# Nanobody mutations against a Streptomyces acyl carrier protein

The target is a polyketide biosynthesis acyl carrier protein from Streptomyces.

Target sequence: MDETTAFEAVRSSTLEVLPGLDPAAVTLDGSLSDLGANSIDRTEITTLAMERLDITVPVTEFHAVRNIASLVELLRKYG

Starting nanobody, numbered sequentially along the chain: QLQLVETGGGLVKPGGSLRLSCVVSGFSLGMYWMAWVRQAPGKELEWVSSILNIISMIYYEDSVKGRFTISTDNAKNTLYLQMSSLKPEDTAVYYCARARFRRGKLEITHWGQGTQVTVSS

This is the structural model for those sequences.
Amino acid sequence: MDETTAFEAVRSSTLEVLPGLDPAAVTLDGSLSDLGANSIDRTEITTLAMERLDITVPVTEFHAVRNIASLVELLRKYG
Amino acid sequence: QLQLVETGGGLVKPGGSLRLSCVVSGFSLGMYWMAWVRQAPGKELEWVSSILNIISMIYYEDSVKGRFTISTDNAKNTLYLQMSSLKPEDTAVYYCARARFRRGKLEITHWGQGTQVTVSS
Repeated sequence: MDETTAFEAVRSSTLEVLPGLDPAAVTLDGSLSDLGANSIDRTEITTLAMERLDITVPVTEFHAVRNIASLVELLRKYG
Repeated sequence: QLQLVETGGGLVKPGGSLRLSCVVSGFSLGMYWMAWVRQAPGKELEWVSSILNIISMIYYEDSVKGRFTISTDNAKNTLYLQMSSLKPEDTAVYYCARARFRRGKLEITHWGQGTQVTVSS
């Protein structure tokens, strides 16, 4: 899948899990923790994005995720 | 085509042990809240234990603490409940469940078929 499709899934999932964020605050070079997502929130955002993209990603793949860009790249690898 | 399939229930004497298994398919269980819930005859559903493996979070209902252990095997995509020091009041149908955390609470989104545990002399 292309980057825009994967990014939009992450952004829409972020806005659902963290209501009240400006949609423009979610950027590829940003991080979910800087947007106020704790570890539970980040897991929920990630799983919701996977569901919206209809993909399955092994849990061991997430050790390398550092920011929204690396999360999007991982999702693209499985989509 | 998400599936959760429980096994390992049965009849056991008080003080005994059982291990419940739940094999899941269609998702990586380590990424989701997974839970054991139970329902005794004529009673409401009761949360027994839950786990979010990726961040190592585990919760137990007070009456099972120290007796029950929840765990996962990610390679086998399997959730376990090791039950020991079993009591007659543990008699119930035990369900494997997938949940999500929203608005400060866990909500079950998917259920297994259940497995019967009976603790009787």

All structures and binding outcomes here are computed predictions of the interface, and none has been measured experimentally.

## The CDR1 and CDR3 loops

Problem 1. Could mutating the binder's methionine 31 to leucine and phenylalanine 101 to isoleucine boost its affinity?

Solution. No, the pair is predicted to reduce binding. In the starting design, Met31 rests against the target's Thr47, Met50, Val59 and Phe62, while Phe101 covers target Ile40. The variant cannot be placed reliably on the target, and neither mutation can be blamed alone. The starting sequence remains the working design.

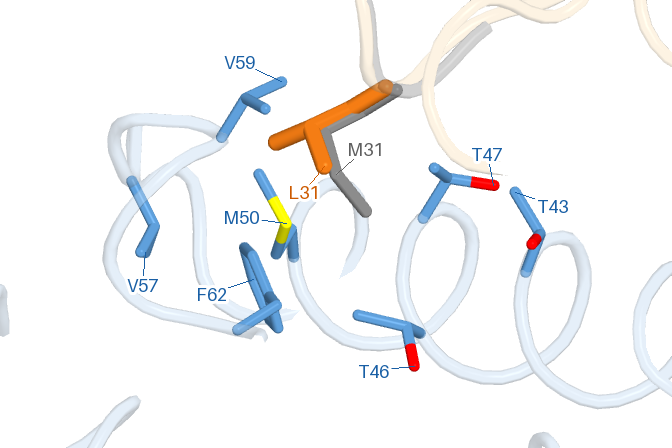
Methionine 31 to leucine, with the old side chain gray, the new one orange, and target residues including Thr47, Met50, Val59 and Phe62 blue. Dashes in these pictures mark polar contacts in a single prediction; the text counts only contacts that most of the models share.

Problem 2. Does changing glycine 30 to serine and arginine 100 to lysine reduce the binder's affinity?

Solution. Yes, predicted affinity decreases, and both mutations are dropped. Gly30 only grazes target Val59, as Arg100 does target Glu44. Such light contacts do not explain the loss, and the variant's binding position is uncertain.

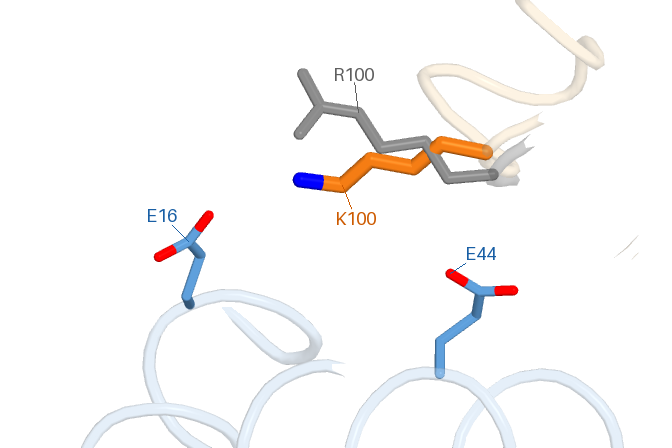
Arginine 100 to lysine, overlaid on the earlier design's pose, with target Glu16 and Glu44.

Problem 3. Does the tyrosine 32 to threonine variant bind less well than the working design?

Solution. Yes, it is expected to bind less well, so Tyr32 stays. Its ring lies against target Thr47. The much shorter threonine probably cannot cover that surface, though there is no dependable model of the new complex.

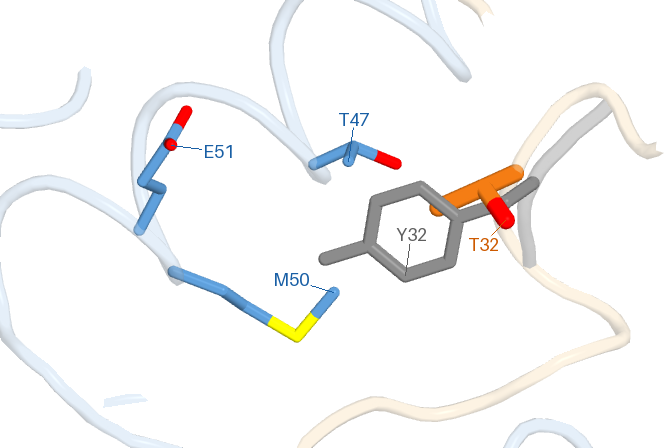
Tyrosine 32 to threonine, beside target Thr47, Met50 and Glu51.

Problem 4. Does binding survive the mutation of methionine 31 to isoleucine intact?

Solution. Yes, and predicted binding improves greatly. Ile31 keeps the contacts with target Thr47 and Phe62, gives up Met50 and Val59, and adds Thr46. Nearby, binder Ser28 gains a hydrogen bond to the backbone of target Val59. Isoleucine is shorter and less flexible than methionine, which may let the loop seat more snugly. Ile31 enters the working design.

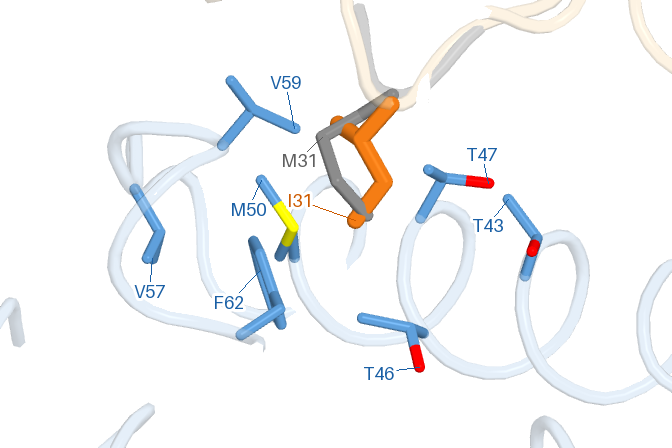
Methionine 31 to isoleucine, among target Thr46, Thr47, Met50, Val59 and Phe62.

Problem 5. Would changing glutamate 107 to isoleucine hurt how this binder sticks to the target?

Solution. No, the prediction shows no real effect. Neither side chain makes lasting contact with the target, which is probably why removing the charge matters so little. The working design keeps Glu107.

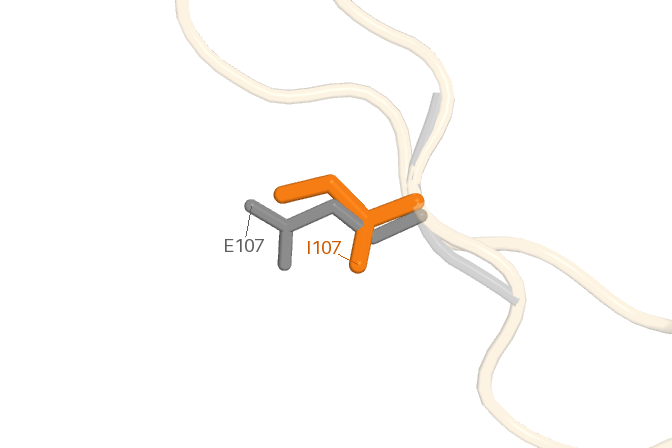
Glutamate 107 to isoleucine, with no target residue near enough to draw.

## CDR2 and its neighbouring loops

Problem 6. Is the variant with glycine 26 to glutamine and asparagine 53 to glutamine a stronger or weaker binder than the working design?

Solution. Stronger, by prediction. The backbone of Gly26 forms a hydrogen bond with target Thr56, whereas Gln26 only brushes that residue in this model. Asn53 has no stable partner, and Gln53 just reaches target Val59. These contacts do not account for the gain, and the step does not separate the two mutations. Both are carried forward.

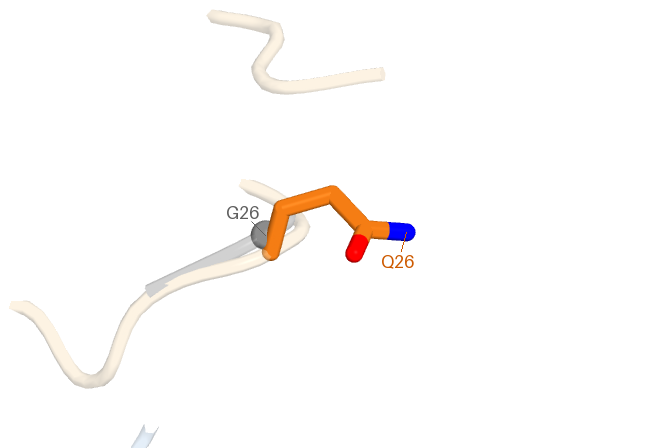
Glycine 26 to glutamine, with no target residue within drawing range.

Problem 7. Could mutating glutamine 53 to valine boost the binder's affinity?

Solution. No, it is predicted to reduce binding, and Gln53 stays. Val53 loses the faint contact with target Val59, but that alone is too little to explain the result.

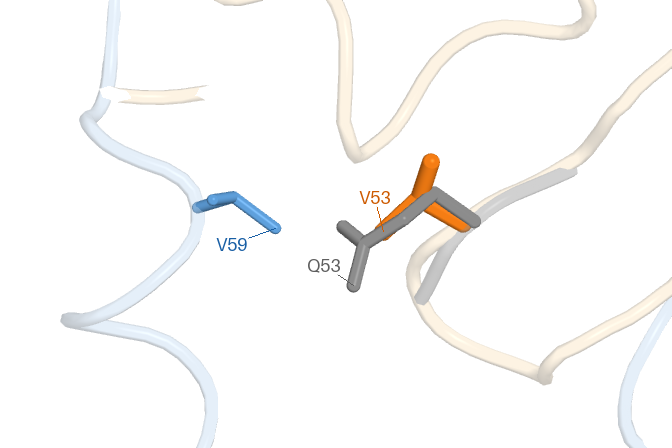
Glutamine 53 to valine, shown with target Val59.

Problem 8. Does changing leucine 52 to threonine and arginine 98 to tyrosine reduce the binder's affinity?

Solution. Yes, computed affinity falls sharply. In the working design, Leu52 sits against target Thr43, and Arg98 forms a salt bridge with target Glu51. Threonine offers less nonpolar surface, and neutral tyrosine cannot replace a charge pair. Either loss could matter, but the variant has no reliable bound structure and the mutations are tested only together. Neither is kept.

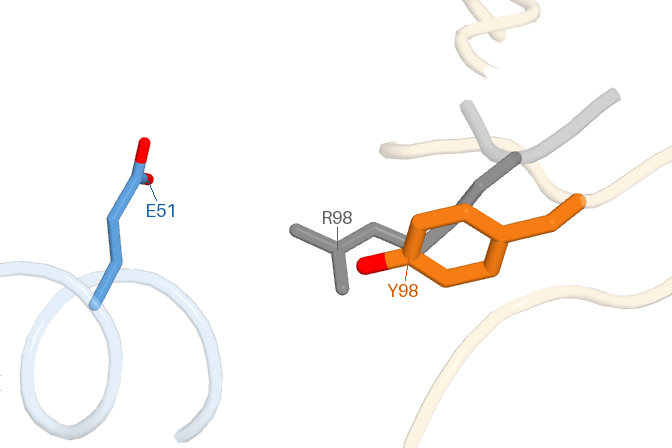
Arginine 98 to tyrosine, shown with target Glu51.

## Along the target helix from Ser39 to Glu51

Problem 9. Does the binder with isoleucine 31 to phenylalanine bind less well than the working design?

Solution. Yes, far less well in the prediction. Ile31 touches target Thr47 and Phe62, and Phe31 extends this to Met50, Val57, Pro58 and Val59. Meanwhile, the hydrogen bond from binder Ser28 moves from the backbone of target Val59 to that of Val57. The bulky ring may shift the loop, so touching more residues need not mean a better fit. Ile31 stays.

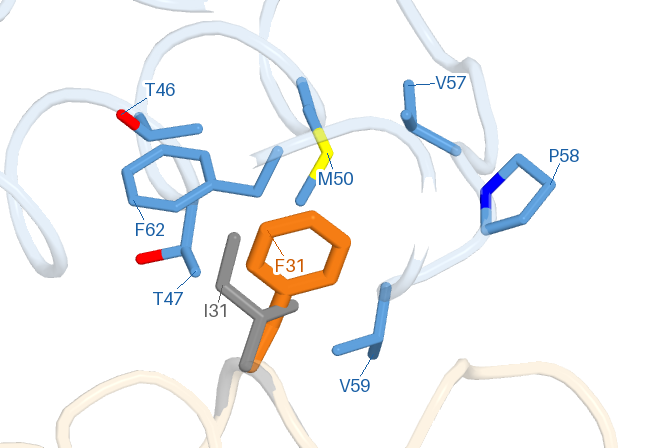
Isoleucine 31 to phenylalanine, among target Thr47, Met50, Val57, Pro58, Val59 and Phe62.

Problem 10. Does binding remain intact after mutating glutamine 26 to asparagine and tyrosine 32 to leucine?

Solution. No, modelled binding weakens greatly. Asn26 skims target Thr56 much as Gln26 does, but Leu32 retains little of the tyrosine's contact with target Thr47. Binder Phe27 now lies against target Thr47, Met50 and Glu51, while binder Ile31 loses Thr47 and Ser28 loses its bond to target Val59. This suggests that CDR1 settles differently, though neither mutation is isolated as the cause. Both are dropped.

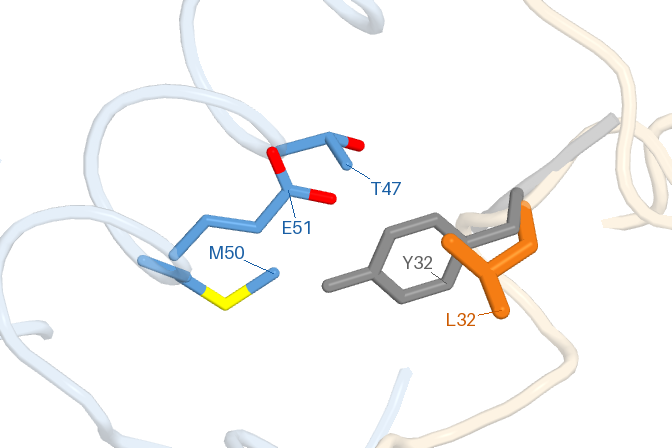
Tyrosine 32 to leucine, beside target Thr47, Met50 and Glu51.

Problem 11. Would changing isoleucine 55 to methionine hurt the binder's hold on the target?

Solution. Yes, it is predicted to hurt. Ile55 contacts both Ser39 and Ile40 of the target, while Met55 keeps only Ser39. A flexible, unbranched side chain seems less suited to covering the nonpolar Ile40. The working design is unchanged.

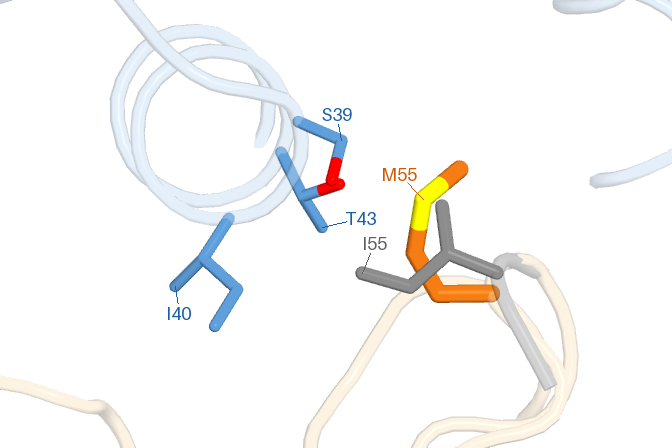
Isoleucine 55 to methionine, near target Ser39, Ile40 and Thr43.

Problem 12. Is the tyrosine 32 to glutamine variant a stronger or weaker binder than the working design?

Solution. Much weaker, by prediction, so Tyr32 stays. With the ring that rests on target Thr47 removed, no trustworthy binding arrangement emerges. Glutamine can form hydrogen bonds but lacks a broad aromatic face. Since threonine and leucine also appear in weaker variants, that face is probably what matters here.

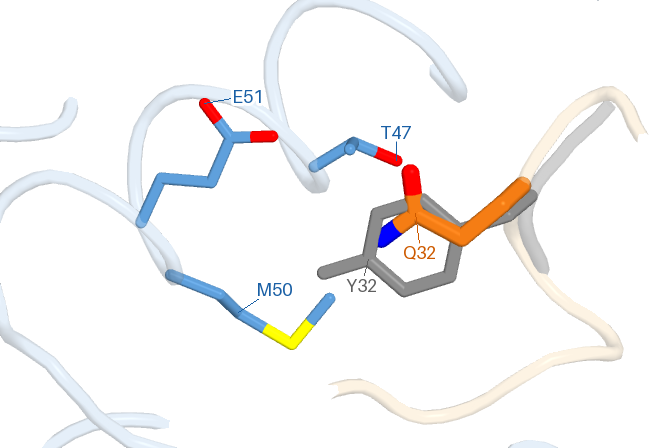
Tyrosine 32 to glutamine, beside target Thr47, Met50 and Glu51.

Problem 13. Could mutating isoleucine 55 to leucine boost the binder's affinity?

Solution. Yes, it is expected to boost binding. Leu55 touches the same target residues, Ser39 and Ile40, so no new partner explains the gain. Leucine branches one carbon farther from the backbone than isoleucine, and may fit this surface better while preserving the Ile40 contact that methionine loses. Leu55 joins the working design.

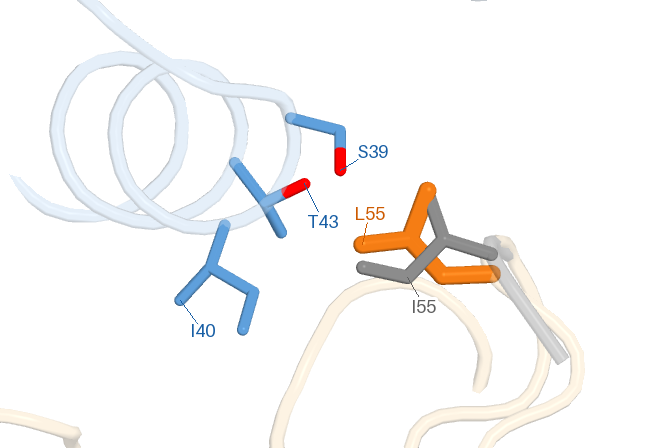
Isoleucine 55 to leucine, near target Ser39, Ile40 and Thr43.

Problem 14. Does changing isoleucine 31 to valine reduce the binder's affinity?

Solution. Yes, predicted affinity decreases. Val31 still meets target Thr47 and Phe62 but trades Thr46 for Val59. Binder Tyr32 gains a hydrogen bond to target Glu51, which does not make up the difference. Valine shares isoleucine's branching but is one carbon smaller, so it may underfill the site. Ile31 is retained.

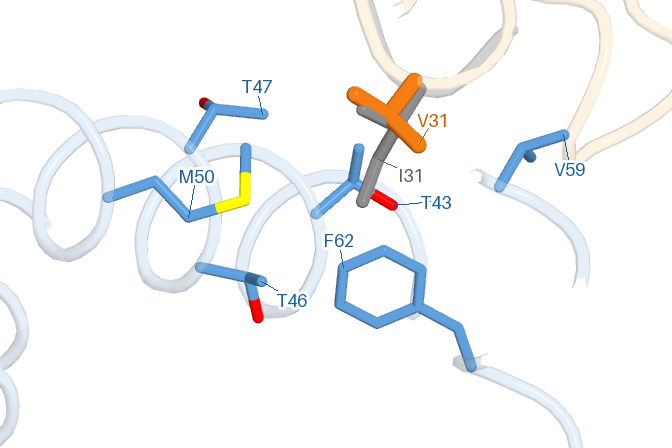
Isoleucine 31 to valine, among target Thr46, Thr47, Val59 and Phe62.

## Around the target's Thr56 to Val59

Problem 15. Does the binder with glycine 30 to alanine bind less well than the working design?

Solution. Yes, it is computed to bind far less well. Ala30 presses on target Val59, which Gly30 hardly reaches, and binder Ile31 leaves target Thr46 for Met50 and Val59. Binder Ser28 loses its hydrogen bond to the Val59 backbone. The bond from the Gln26 backbone to target Thr56, present in the current working design, also disappears. Even an added methyl group seems enough to displace the loop, so Gly30 stays.

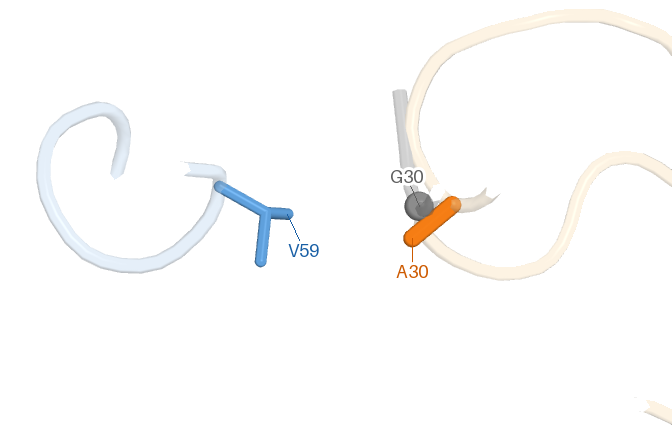
Glycine 30 to alanine, shown with target Val59.

Problem 16. Does binding survive the mutation of glutamine 53 to proline intact?

Solution. Yes, predicted binding is about level. Pro53 gives up the light touch on target Val59, and binder Gln26 loses its backbone bond to target Thr56, without evident cost. Valine at position 53 loses the same touch and fares worse, so the difference may lie in loop shape. With no gain from this step, Gln53 remains.

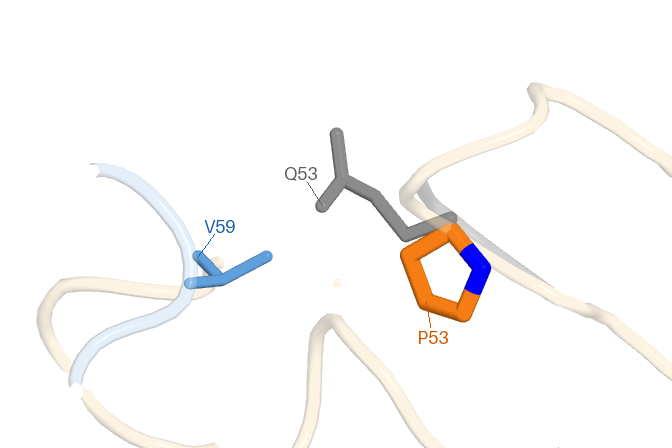
Glutamine 53 to proline, shown with target Val59.

Problem 17. Would changing serine 28 to leucine hurt how this binder sticks to the target?

Solution. Yes, it is predicted to hurt badly. Leu28 lies against target Thr56 and Pro58, but has no hydroxyl to reproduce serine's hydrogen bond to the Val59 backbone. Binder Gln26 also loses its backbone bond to Thr56. Nonpolar contact appears to be a poor substitute for the polar link at position 28, and Ser28 is kept.

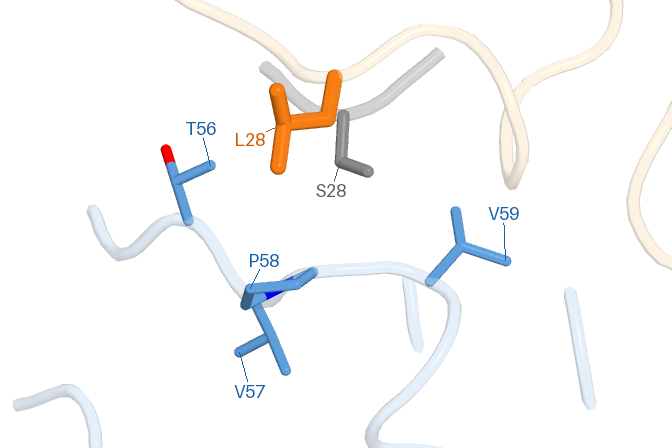
Serine 28 to leucine, beside target Thr56, Val57, Pro58 and Val59.

## The whole interface

The best design overall comes from step 13 and is predicted to bind far better than the start, with a confidently modelled interface. It carries glycine 26 to glutamine, methionine 31 to isoleucine, asparagine 53 to glutamine and isoleucine 55 to leucine.

Final sequence: QLQLVETGGGLVKPGGSLRLSCVVSQFSLGIYWMAWVRQAPGKELEWVSSILQILSMIYYEDSVKGRFTISTDNAKNTLYLQMSSLKPEDTAVYYCARARFRRGKLEITHWGQGTQVTVSS

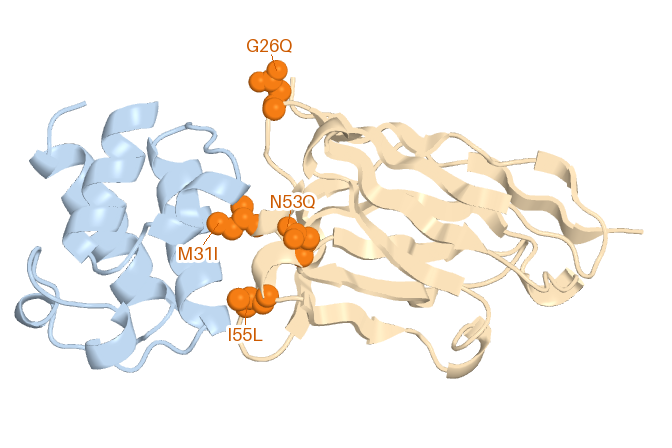
The final complex, with the target pale blue, the binder pale orange and the side chains that differ from the start as orange spheres.

Against this target, the predictions favor a closely fitted CDR1. They prefer a medium-sized, branched isoleucine at position 31 against target Thr46, Thr47 and Phe62, and an aromatic tyrosine at 32 over target Thr47 and Met50. A small, polar serine at 28 bonds to the target's Val59 backbone, and glycine at 30 seems to leave room for that arrangement. The glutamines at 26 and 53 are favored as a pair.

Elsewhere, the predictions favor nonpolar packing alongside positive charges. Leucine is the best residue tried at 55, against target Ser39 and Ile40. Binder Met57 and Phe101 also cover Ile40, Leu52 meets target Thr43, and Ile54 and framework Asn74 rest on target Val59. Binder Arg98 and Arg102 form salt bridges with target Glu51 and Glu44, respectively. Apart from 55, none of these positions is tested alone.

The predictions argue against enlarging or shrinking Ile31, removing the ring at 32, adding bulk at 28 or 30, placing valine at 53 or methionine at 55, and giving up Leu52 and Arg98 together.